# Fitting an antibody Fv to an aminotransferase surface

A tryptophan, the bulkiest amino acid, sits in a loop at the site studied here, among helices rich in acidic residues. The target is an aspartate aminotransferase family protein from Actinomycetota, possibly a single domain of it.

Target: MEQTLAVAAGAEEAIGRLDYVEMVRPRQLSVVTFRRIGWTPQEYQEWSESLLRAHFAFVTPTRHGEETVARFAIVNPRTTREDIVAILETMA

Starting Fv: VH: QVQLVESGGGVVQPGRSLRLSCAASGFTFSDYHMHWVRQTPDRGLEWVAIILASGRFQFYADSVKGRFTISRDNYKNTLYLQMNSLRAEDTAVYFCARLNIHRKNEPYENYWGQGTLVTVSS VL: DIQMTQSPSTLSASVGDRVTITCRASQSVTDFLAWYQQKPGKAPKLLIYKASNLYTGVPSRFSGSGSGTEFTLTISGLQPDDFVTYYCLQYNRPYTFGQGTKVEIK

This is the structural model for those sequences.
Amino acid sequence: MEQTLAVAAGAEEAIGRLDYVEMVRPRQLSVVTFRRIGWTPQEYQEWSESLLRAHFAFVTPTRHGEETVARFAIVNPRTTREDIVAILETMA
Amino acid sequence: QVQLVESGGGVVQPGRSLRLSCAASGFTFSDYHMHWVRQTPDRGLEWVAIILASGRFQFYADSVKGRFTISRDNYKNTLYLQMNSLRAEDTAVYFCARLNIHRKNEPYENYWGQGTLVTVSS
Amino acid sequence: DIQMTQSPSTLSASVGDRVTITCRASQSVTDFLAWYQQKPGKAPKLLIYKASNLYTGVPSRFSGSGSGTEFTLTISGLQPDDFVTYYCLQYNRPYTFGQGTKVEIK
């Protein structure tokens, strides 16, 4: 549990360094809600499908009000910072 | 000092294959996405492909999708482009590049190699 | 792929002139649009990023504007070194260069 919180904090930090993603709200424990700037729901859908083919099930599109956004739910202790960085890189 | 050096260019017949290499030095290669970009006098610059820092994900221009494969060896600090089913329109100077434009602050400095010429002719 | 249409292909001007170069995207690229300068035999150099941000070391006579699908590069007071080729680059999805604009001395 402490390791999943550390990975989630690292995800928040990584998002802060990138110009194409931003936090939607402050991190809530191991849940990181963020957006890819300018993406439509279709773009999230296509991206999500490519990630499922690559076996990254811990990240999903979700809703924040009327907007489609992205969410890391880091509950698996085997999820690494490298996994997070790789996913963020696919959204560039 | 950042250095990118392409090699493997040459003259080949249509339908044949060629593999380009790019040797990188002067930076932590595994931290950066890497690109291939090609250039001709009549079409100018054309982006070809990107491979992400980890090597797990790649993206291609529509014009080369299915024929070209970008890869990297992060241990050897080397970027590759495997070009299959070459066509006359693939004739160009091919550049290895570190672009890394997506950043919260100002982009890191872009670096380009000297280029290697690929000529596809019968 | 997002298509980038750059105009004009060639532009004739004199030292001191103000010129504009445009790029039009086939779909929105938000503000992920860069401008590059390329001198003959040299690698391209980044001038403008995020549509309007001047890269460090680039003279203030260069400026960029636009968002979505239409973008301009403006050079106010052309200098001798500016008579070279310029490219736009969309980097929203994933990357597409415009075909370039050669700025020539009149």

All structures here, and every gain, loss or tie, come from computation rather than measurement. Residues marked heavy or light belong to the antibody, numbered sequentially along each chain; all others belong to the target. Each step modifies the template, the best design so far.

## Heavy-chain loops facing Glu89

Problem 1. The starting design has no reliable pose, so its contacts are unknown. What does heavy Leu52Val + heavy Ser54Arg do?

Solution. Predicted binding is reduced, and the template stays. The variant also lacks a reliable pose, so no contact explains the drop.

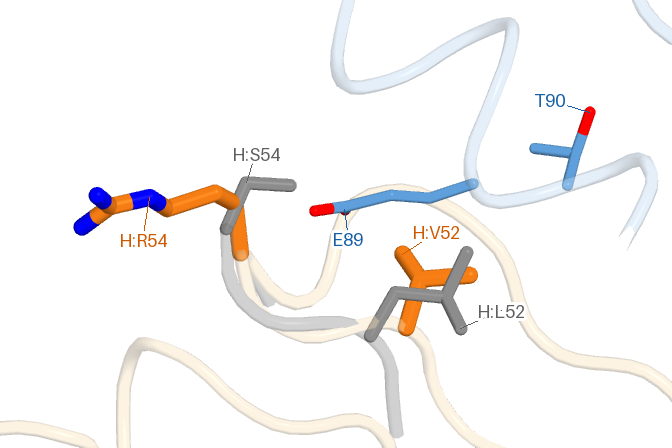
Heavy Leu52Val + heavy Ser54Arg near Glu89 and Thr90, with old side chains gray, new ones orange and target residues blue. Each close-up shows one of several predicted models, with close polar atoms joined by dashes; a bond that most other predictions lack is treated as absent in the text.

Problem 2. With contacts still unknown, how does heavy His33Ile + heavy Ala53Gly fare?

Solution. It comes out ahead in the prediction and becomes the template. The backbone of heavy Gly53 hydrogen-bonds to Glu89, while heavy Ile33 makes no consistent contact. The pair may help the loops settle against that helix.

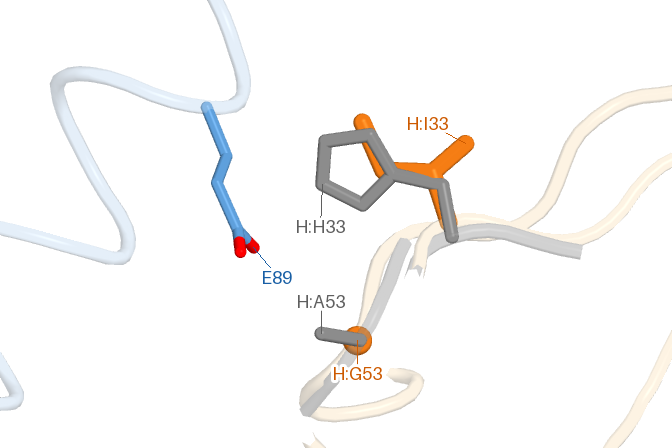
Heavy His33Ile + heavy Ala53Gly beside Glu89.

Problem 3. Heavy Leu52, in CDR-H2, rests against Glu89 and Thr90. What follows from heavy Leu52Ile?

Solution. Predicted binding is greatly improved, and the substitution is kept. Isoleucine retains both contacts and adds Phe56 and Ala86, probably because branching nearer the backbone fits this patch better. Heavy Phe57 gains Ser50, heavy Phe59 gains Thr90, and heavy His102 now bonds to Asp19 backbone to backbone, though light Phe32 leaves Asp19.

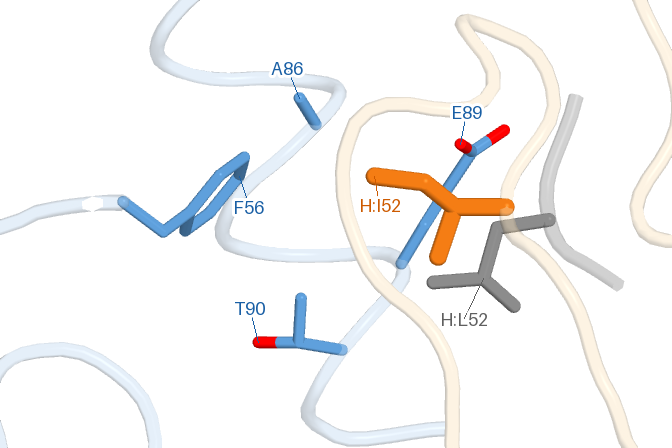
Heavy Leu52Ile with Phe56, Ala86, Glu89 and Thr90.

## Both chains, from Gly38 to Thr90

Problem 4. Heavy Ile33 now lies against Glu89, and light Arg93 grazes Trp39 and Glu43. What about heavy Ile33His + light Arg93Thr?

Solution. The predicted effect is strongly negative, so neither is kept. Heavy His33 hydrogen-bonds to the Glu89 backbone and light Thr93 touches Glu43. However, heavy Ile52 loses Phe56 and heavy Gly53 loses its bond to Glu89, suggesting that CDR-H2 has shifted.

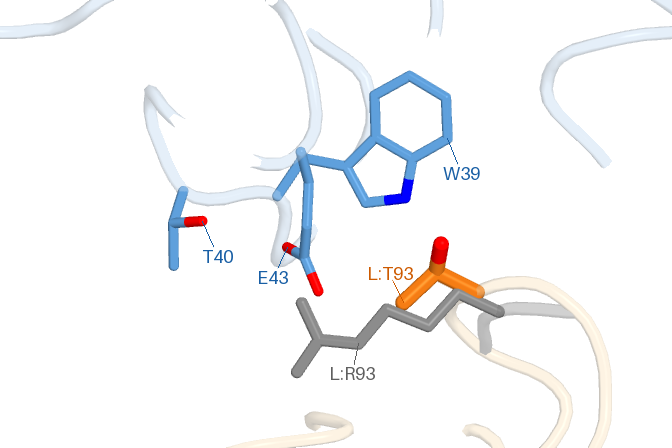
Light Arg93Thr near Trp39, Thr40 and Glu43.

Problem 5. Heavy Ile52 and heavy Arg56 share Phe56, and the arginine pairs with Asp83. Light Thr30 touches Gly38, while light Phe32 meets Tyr20, Arg36 and Ile37. How does heavy Ile52Tyr + heavy Arg56Ala + light Thr30Tyr + light Phe32Ile compare?

Solution. It falls far behind in the prediction, with no dependable pose, and is dropped. Tyrosine may crowd heavy position 52, but four simultaneous substitutions obscure the cause.

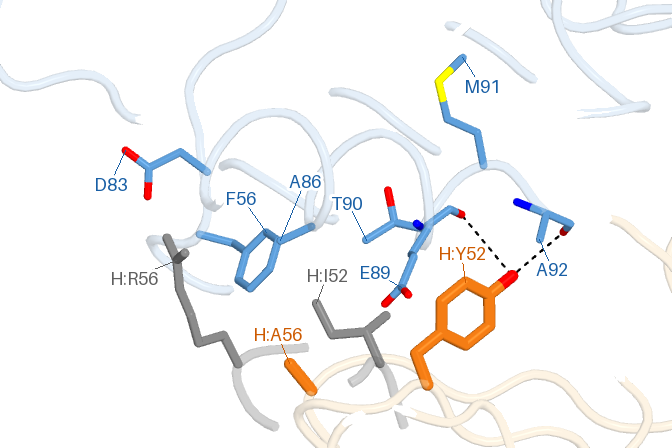
Heavy Ile52Tyr + heavy Arg56Ala near Phe56, Asp83, Ala86, Glu89 and Thr90.

Problem 6. Light Arg93, in CDR-L3, only brushes Trp39 and Glu43. What does light Arg93Trp do alone?

Solution. Predicted binding is essentially unchanged, and the template stands. The ring lies against Trp39, Glu46 and Trp47, but this packing may merely offset losing a positive charge near glutamates.

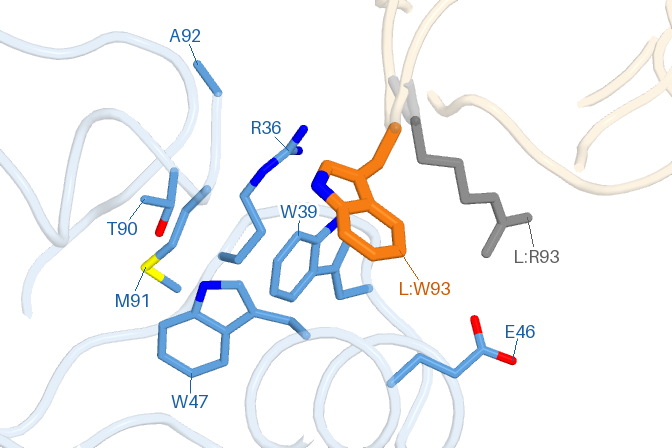
Light Arg93Trp with Trp39, Glu46 and Trp47.

Problem 7. Heavy Phe57 covers Ser50, Leu51, Ala54, Phe56 and Thr90, and heavy Phe59 also touches Thr90. What is the effect of heavy Phe57Pro + heavy Phe59Ile?

Solution. The pair is expected to hurt badly and is discarded. No reliable pose remains. Removing both rings probably uncovers a largely nonpolar patch, and proline may also distort the backbone.

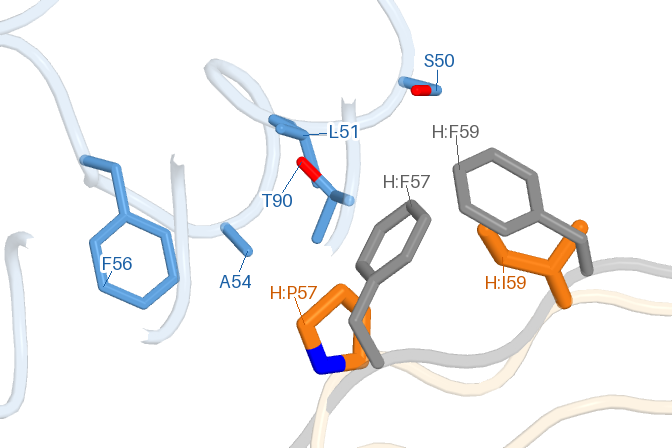
Heavy Phe57Pro + heavy Phe59Ile facing Ser50, Leu51, Ala54, Phe56 and Thr90.

Problem 8. Heavy Gly53 bonds to Glu89, heavy Ile101 skims Asp19, light Thr30 touches Gly38, and light Asp31 has no stable partner. How does heavy Gly53Ala + heavy Ile101Ser + light Thr30Asn + light Asp31Asn fare?

Solution. Predicted binding is improved, and all four carry forward. The Glu89 and Gly38 contacts survive, heavy Ser101 and light Asn31 make no lasting contact, and light Arg93 gains a salt bridge to Glu46. Removing a negative charge may suit this acidic target, but no substitution can be credited individually.

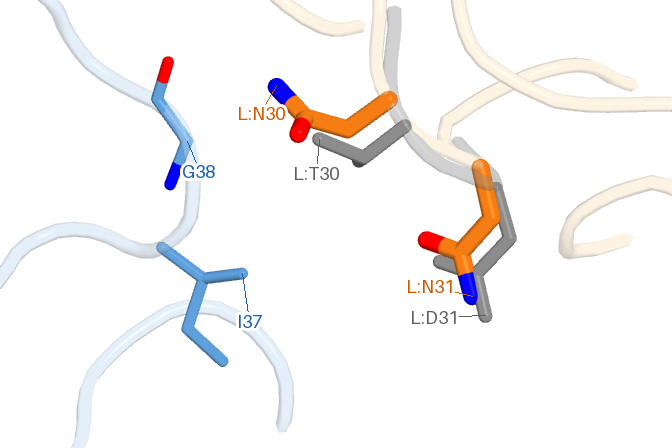
Light Thr30Asn + light Asp31Asn near Ile37 and Gly38.

Problem 9. Heavy Ile52 contacts Phe56, Ala86, Glu89 and Thr90. What does heavy Ile52Leu do in this template?

Solution. Predicted binding is sharply reduced, so isoleucine stays. Leucine reaches only Glu89 and Thr90, and light Asn30 loses Gly38. Since the two side chains are isomers, shape is the likely explanation.

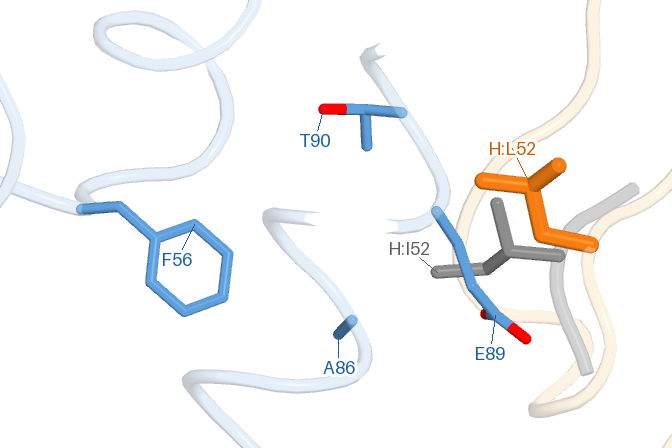
Heavy Ile52Leu with Phe56, Ala86, Glu89 and Thr90.

## Around Asp19, Arg36 and their neighbors

Problem 10. Heavy Ala53 bonds to Glu89, and heavy Lys104 runs along Arg17, Leu18 and Asp19, bonding to the Arg17 backbone. Light Lys50 pairs with Asp19, and light Asn92 hydrogen-bonds to Arg36. What comes of heavy Ala53Lys + heavy Lys104Trp + light Lys50Asn + light Asn92Pro?

Solution. The predicted effect is severely negative, and the set is rejected. The pose becomes uncertain, plausibly because several polar anchors are disturbed together.

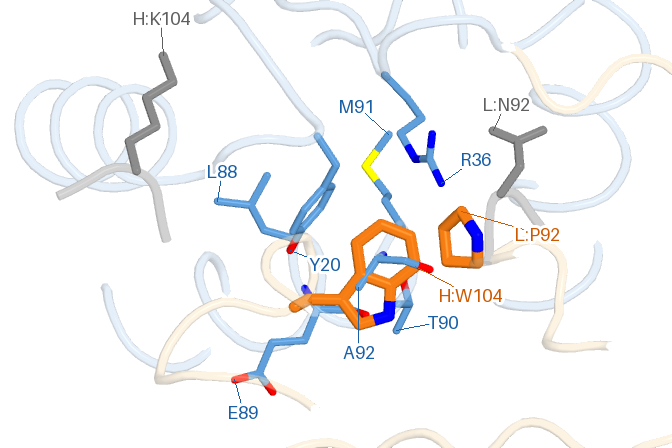
Heavy Lys104Trp + light Asn92Pro in the template's pose, with target residues including Tyr20 and Arg36.

Problem 11. Heavy Arg103 lightly touches Arg17 and Leu18, while light Asn92 holds Arg36 through backbone and side chain. How does heavy Arg103Asp + light Asn92Gly compare?

Solution. It comes out behind in the prediction and is set aside. Heavy Asp103 forms a salt bridge with Arg17, but light Gly92 keeps only the backbone bond. Light Asn30 loses Gly38, light Phe32 trades Arg36 for Asp19, and light Arg93 trades Glu46 for the Gly38 backbone. These shifts may outweigh the new bridge.

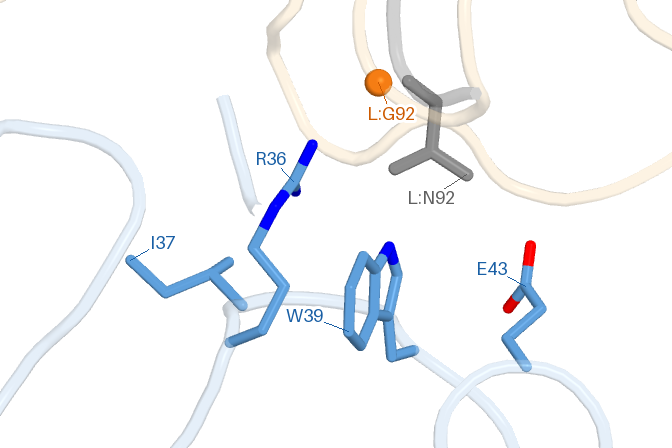
Light Asn92Gly near Arg36, Ile37, Trp39 and Glu43.

Problem 12. Heavy Arg56 touches Phe56 and pairs with Asp83; light Asn30 touches Gly38. What does heavy Arg56Lys + light Asn30Tyr do?

Solution. The prediction is about level, leaving the template in place. Heavy Lys56 keeps Phe56 without the salt bridge, and light Tyr30 adds Ile37. The changes may cancel, or both may matter little.

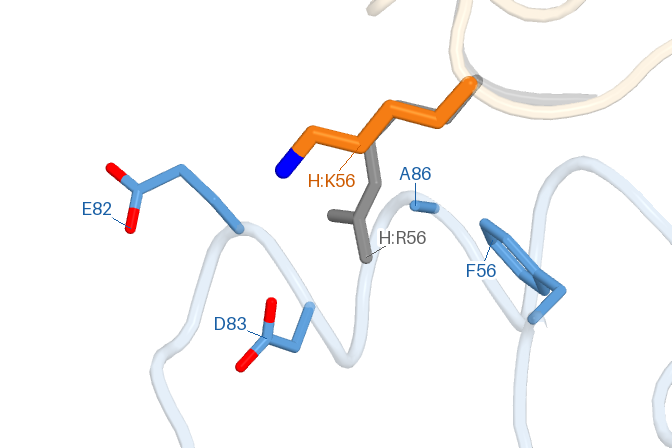
Heavy Arg56Lys near Phe56, Glu82, Asp83 and Ala86.

## CDR-L3 and the heavy-chain surface

Problem 13. Light Arg93 now forms salt bridges with Glu43 and Glu46, while light Pro94 has no consistent contact. What about light Arg93Trp + light Pro94Arg?

Solution. The pair is expected to help and enters the template. Light Trp93 nestles against Trp39, Glu43, Glu46 and Trp47, and light Gln27 gains a hydrogen bond to Glu43. Light Arg94 has no steady partner but may replace the lost charge or relax the loop. Tryptophan alone was neutral in an earlier template, so the gain may need both substitutions or the newer background.

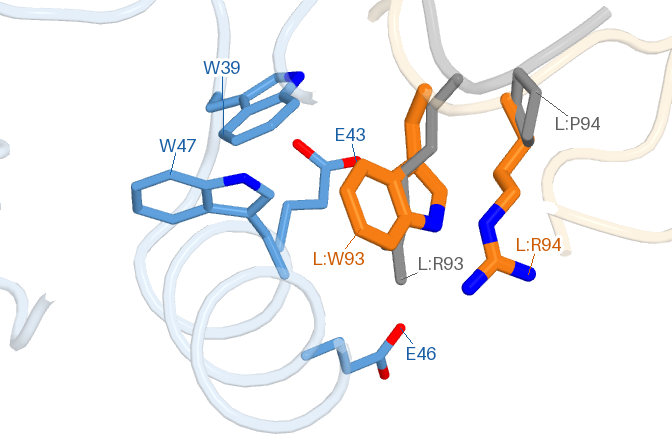
Light Arg93Trp + light Pro94Arg with Trp39, Glu43, Glu46 and Trp47.

Problem 14. Heavy Asp31, in CDR-H1, just reaches Glu89. What does the charge reversal heavy Asp31Arg do?

Solution. The predicted effect is neutral, and aspartate stays. Arginine also only grazes Glu89, so the position is probably too peripheral to matter.

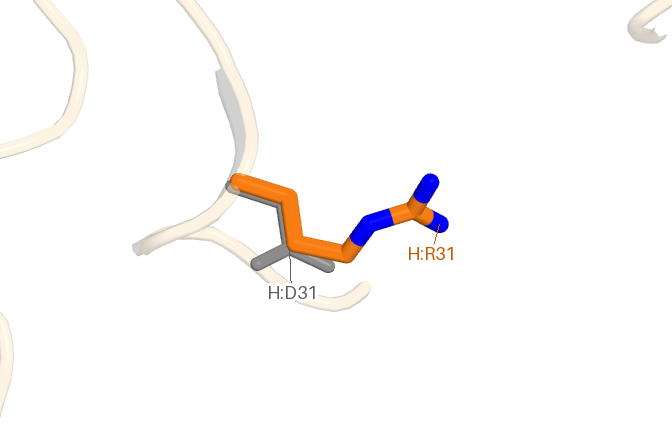
Heavy Asp31Arg, with no target residue near enough to draw.

Problem 15. Light Tyr91 makes marginal contact with Arg36. How does light Tyr91Gln fare?

Solution. It roughly ties in the prediction and is not adopted. Light Gln91 bonds to Arg36 through its backbone, while light Asn92 swaps a bond to Arg36 for one to Glu43. Light Trp93 adds a bond to Glu46, and heavy Phe59 reaches Ser50. The contacts seem to rearrange without net benefit.

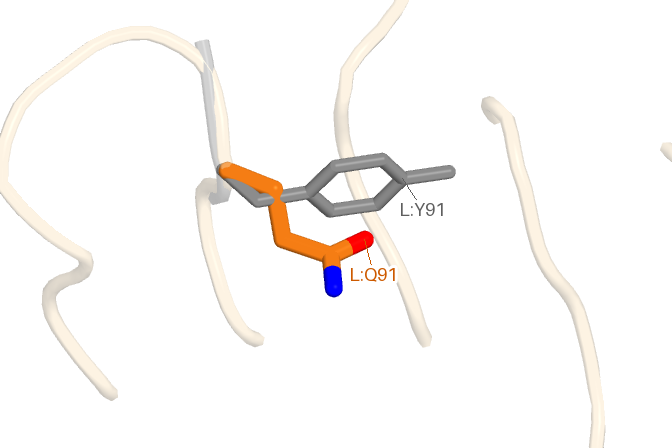
Light Tyr91Gln, with no target residue within drawing range.

Problem 16. Heavy Arg56 meets Phe56 and Asp83, and heavy Phe57 spans Ser50, Leu51, Ala54, Phe56 and Thr90. What follows from heavy Arg56Leu + heavy Phe57Met?

Solution. Predicted binding is about unchanged, so the template holds. Methionine keeps all of the ring's partners, and leucine keeps Phe56 without the salt bridge. Heavy Lys104 gains a bond to the Gly16 backbone, while heavy Arg103 nears the like-charged Arg17. Nonpolar coverage appears to matter more here than aromaticity.

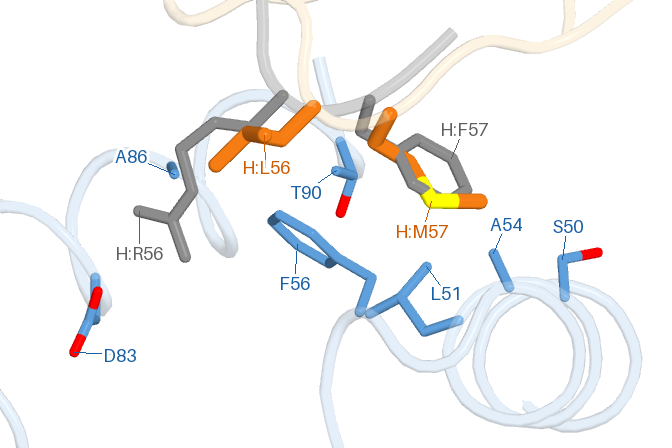
Heavy Arg56Leu + heavy Phe57Met with Ser50, Leu51, Ala54, Phe56, Asp83 and Thr90.

Problem 17. Heavy Ile52 sits against Phe56, Ala86, Thr90 and the acidic Glu89. What does heavy Ile52Lys do?

Solution. It is expected to hurt greatly and is not kept. No dependable pose is found. Despite the nearby glutamate, a long charged side chain probably suits this snug patch poorly.

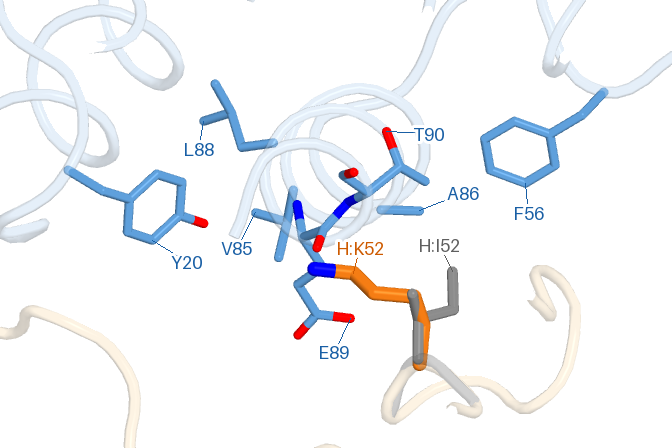
Heavy Ile52Lys in the template's pose, near Phe56, Ala86, Glu89 and Thr90.

## What the target wants

The best design comes from step 13. It has a confidently modelled interface, and its predicted binding is far better than the starting design's.

Final Fv: VH: QVQLVESGGGVVQPGRSLRLSCAASGFTFSDYIMHWVRQTPDRGLEWVAIIIASGRFQFYADSVKGRFTISRDNYKNTLYLQMNSLRAEDTAVYFCARLNSHRKNEPYENYWGQGTLVTVSS VL: DIQMTQSPSTLSASVGDRVTITCRASQSVNNFLAWYQQKPGKAPKLLIYKASNLYTGVPSRFSGSGSGTEFTLTISGLQPDDFVTYYCLQYNWRYTFGQGTKVEIK

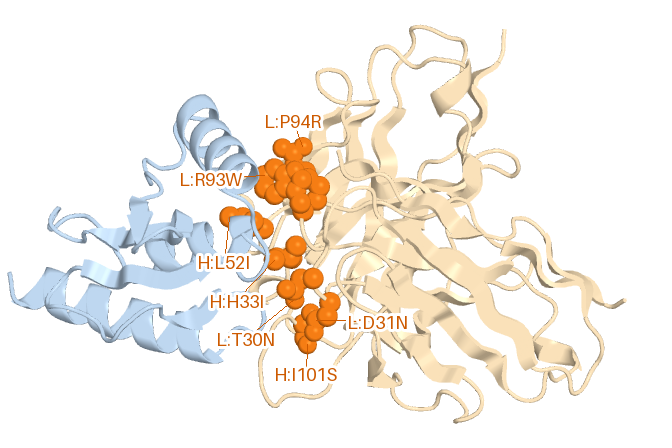
The final complex, with the target pale blue, the antibody pale orange and side chains that differ from the start as orange spheres.

Above all, the predictions favor isoleucine at heavy 52, against Phe56, Ala86, Glu89 and Thr90. Beside it, they favor a large nonpolar side chain at heavy 57, phenylalanine or methionine, with heavy Phe59 on Thr90. Heavy Ile33 and the backbone of a small residue at heavy 53 hold Glu89.

The favored design grips the Arg17 to Tyr20 stretch with heavy His102 and heavy Lys104 backbone bonds, light Phe32 packing and a light Lys50 salt bridge. Light Asn92 bonds to Arg36, and light Trp93, accompanied by light Arg94, meets Trp39 and Trp47. Heavy 31, heavy 56, light 30 and light 91 appear more tolerant.

The predictions disfavor leucine or lysine at heavy 52, replacing both CDR-H2 phenylalanines with smaller residues, and changing several polar anchors at once. A new salt bridge or hydrogen bond is not expected to pay if established contacts are lost with it.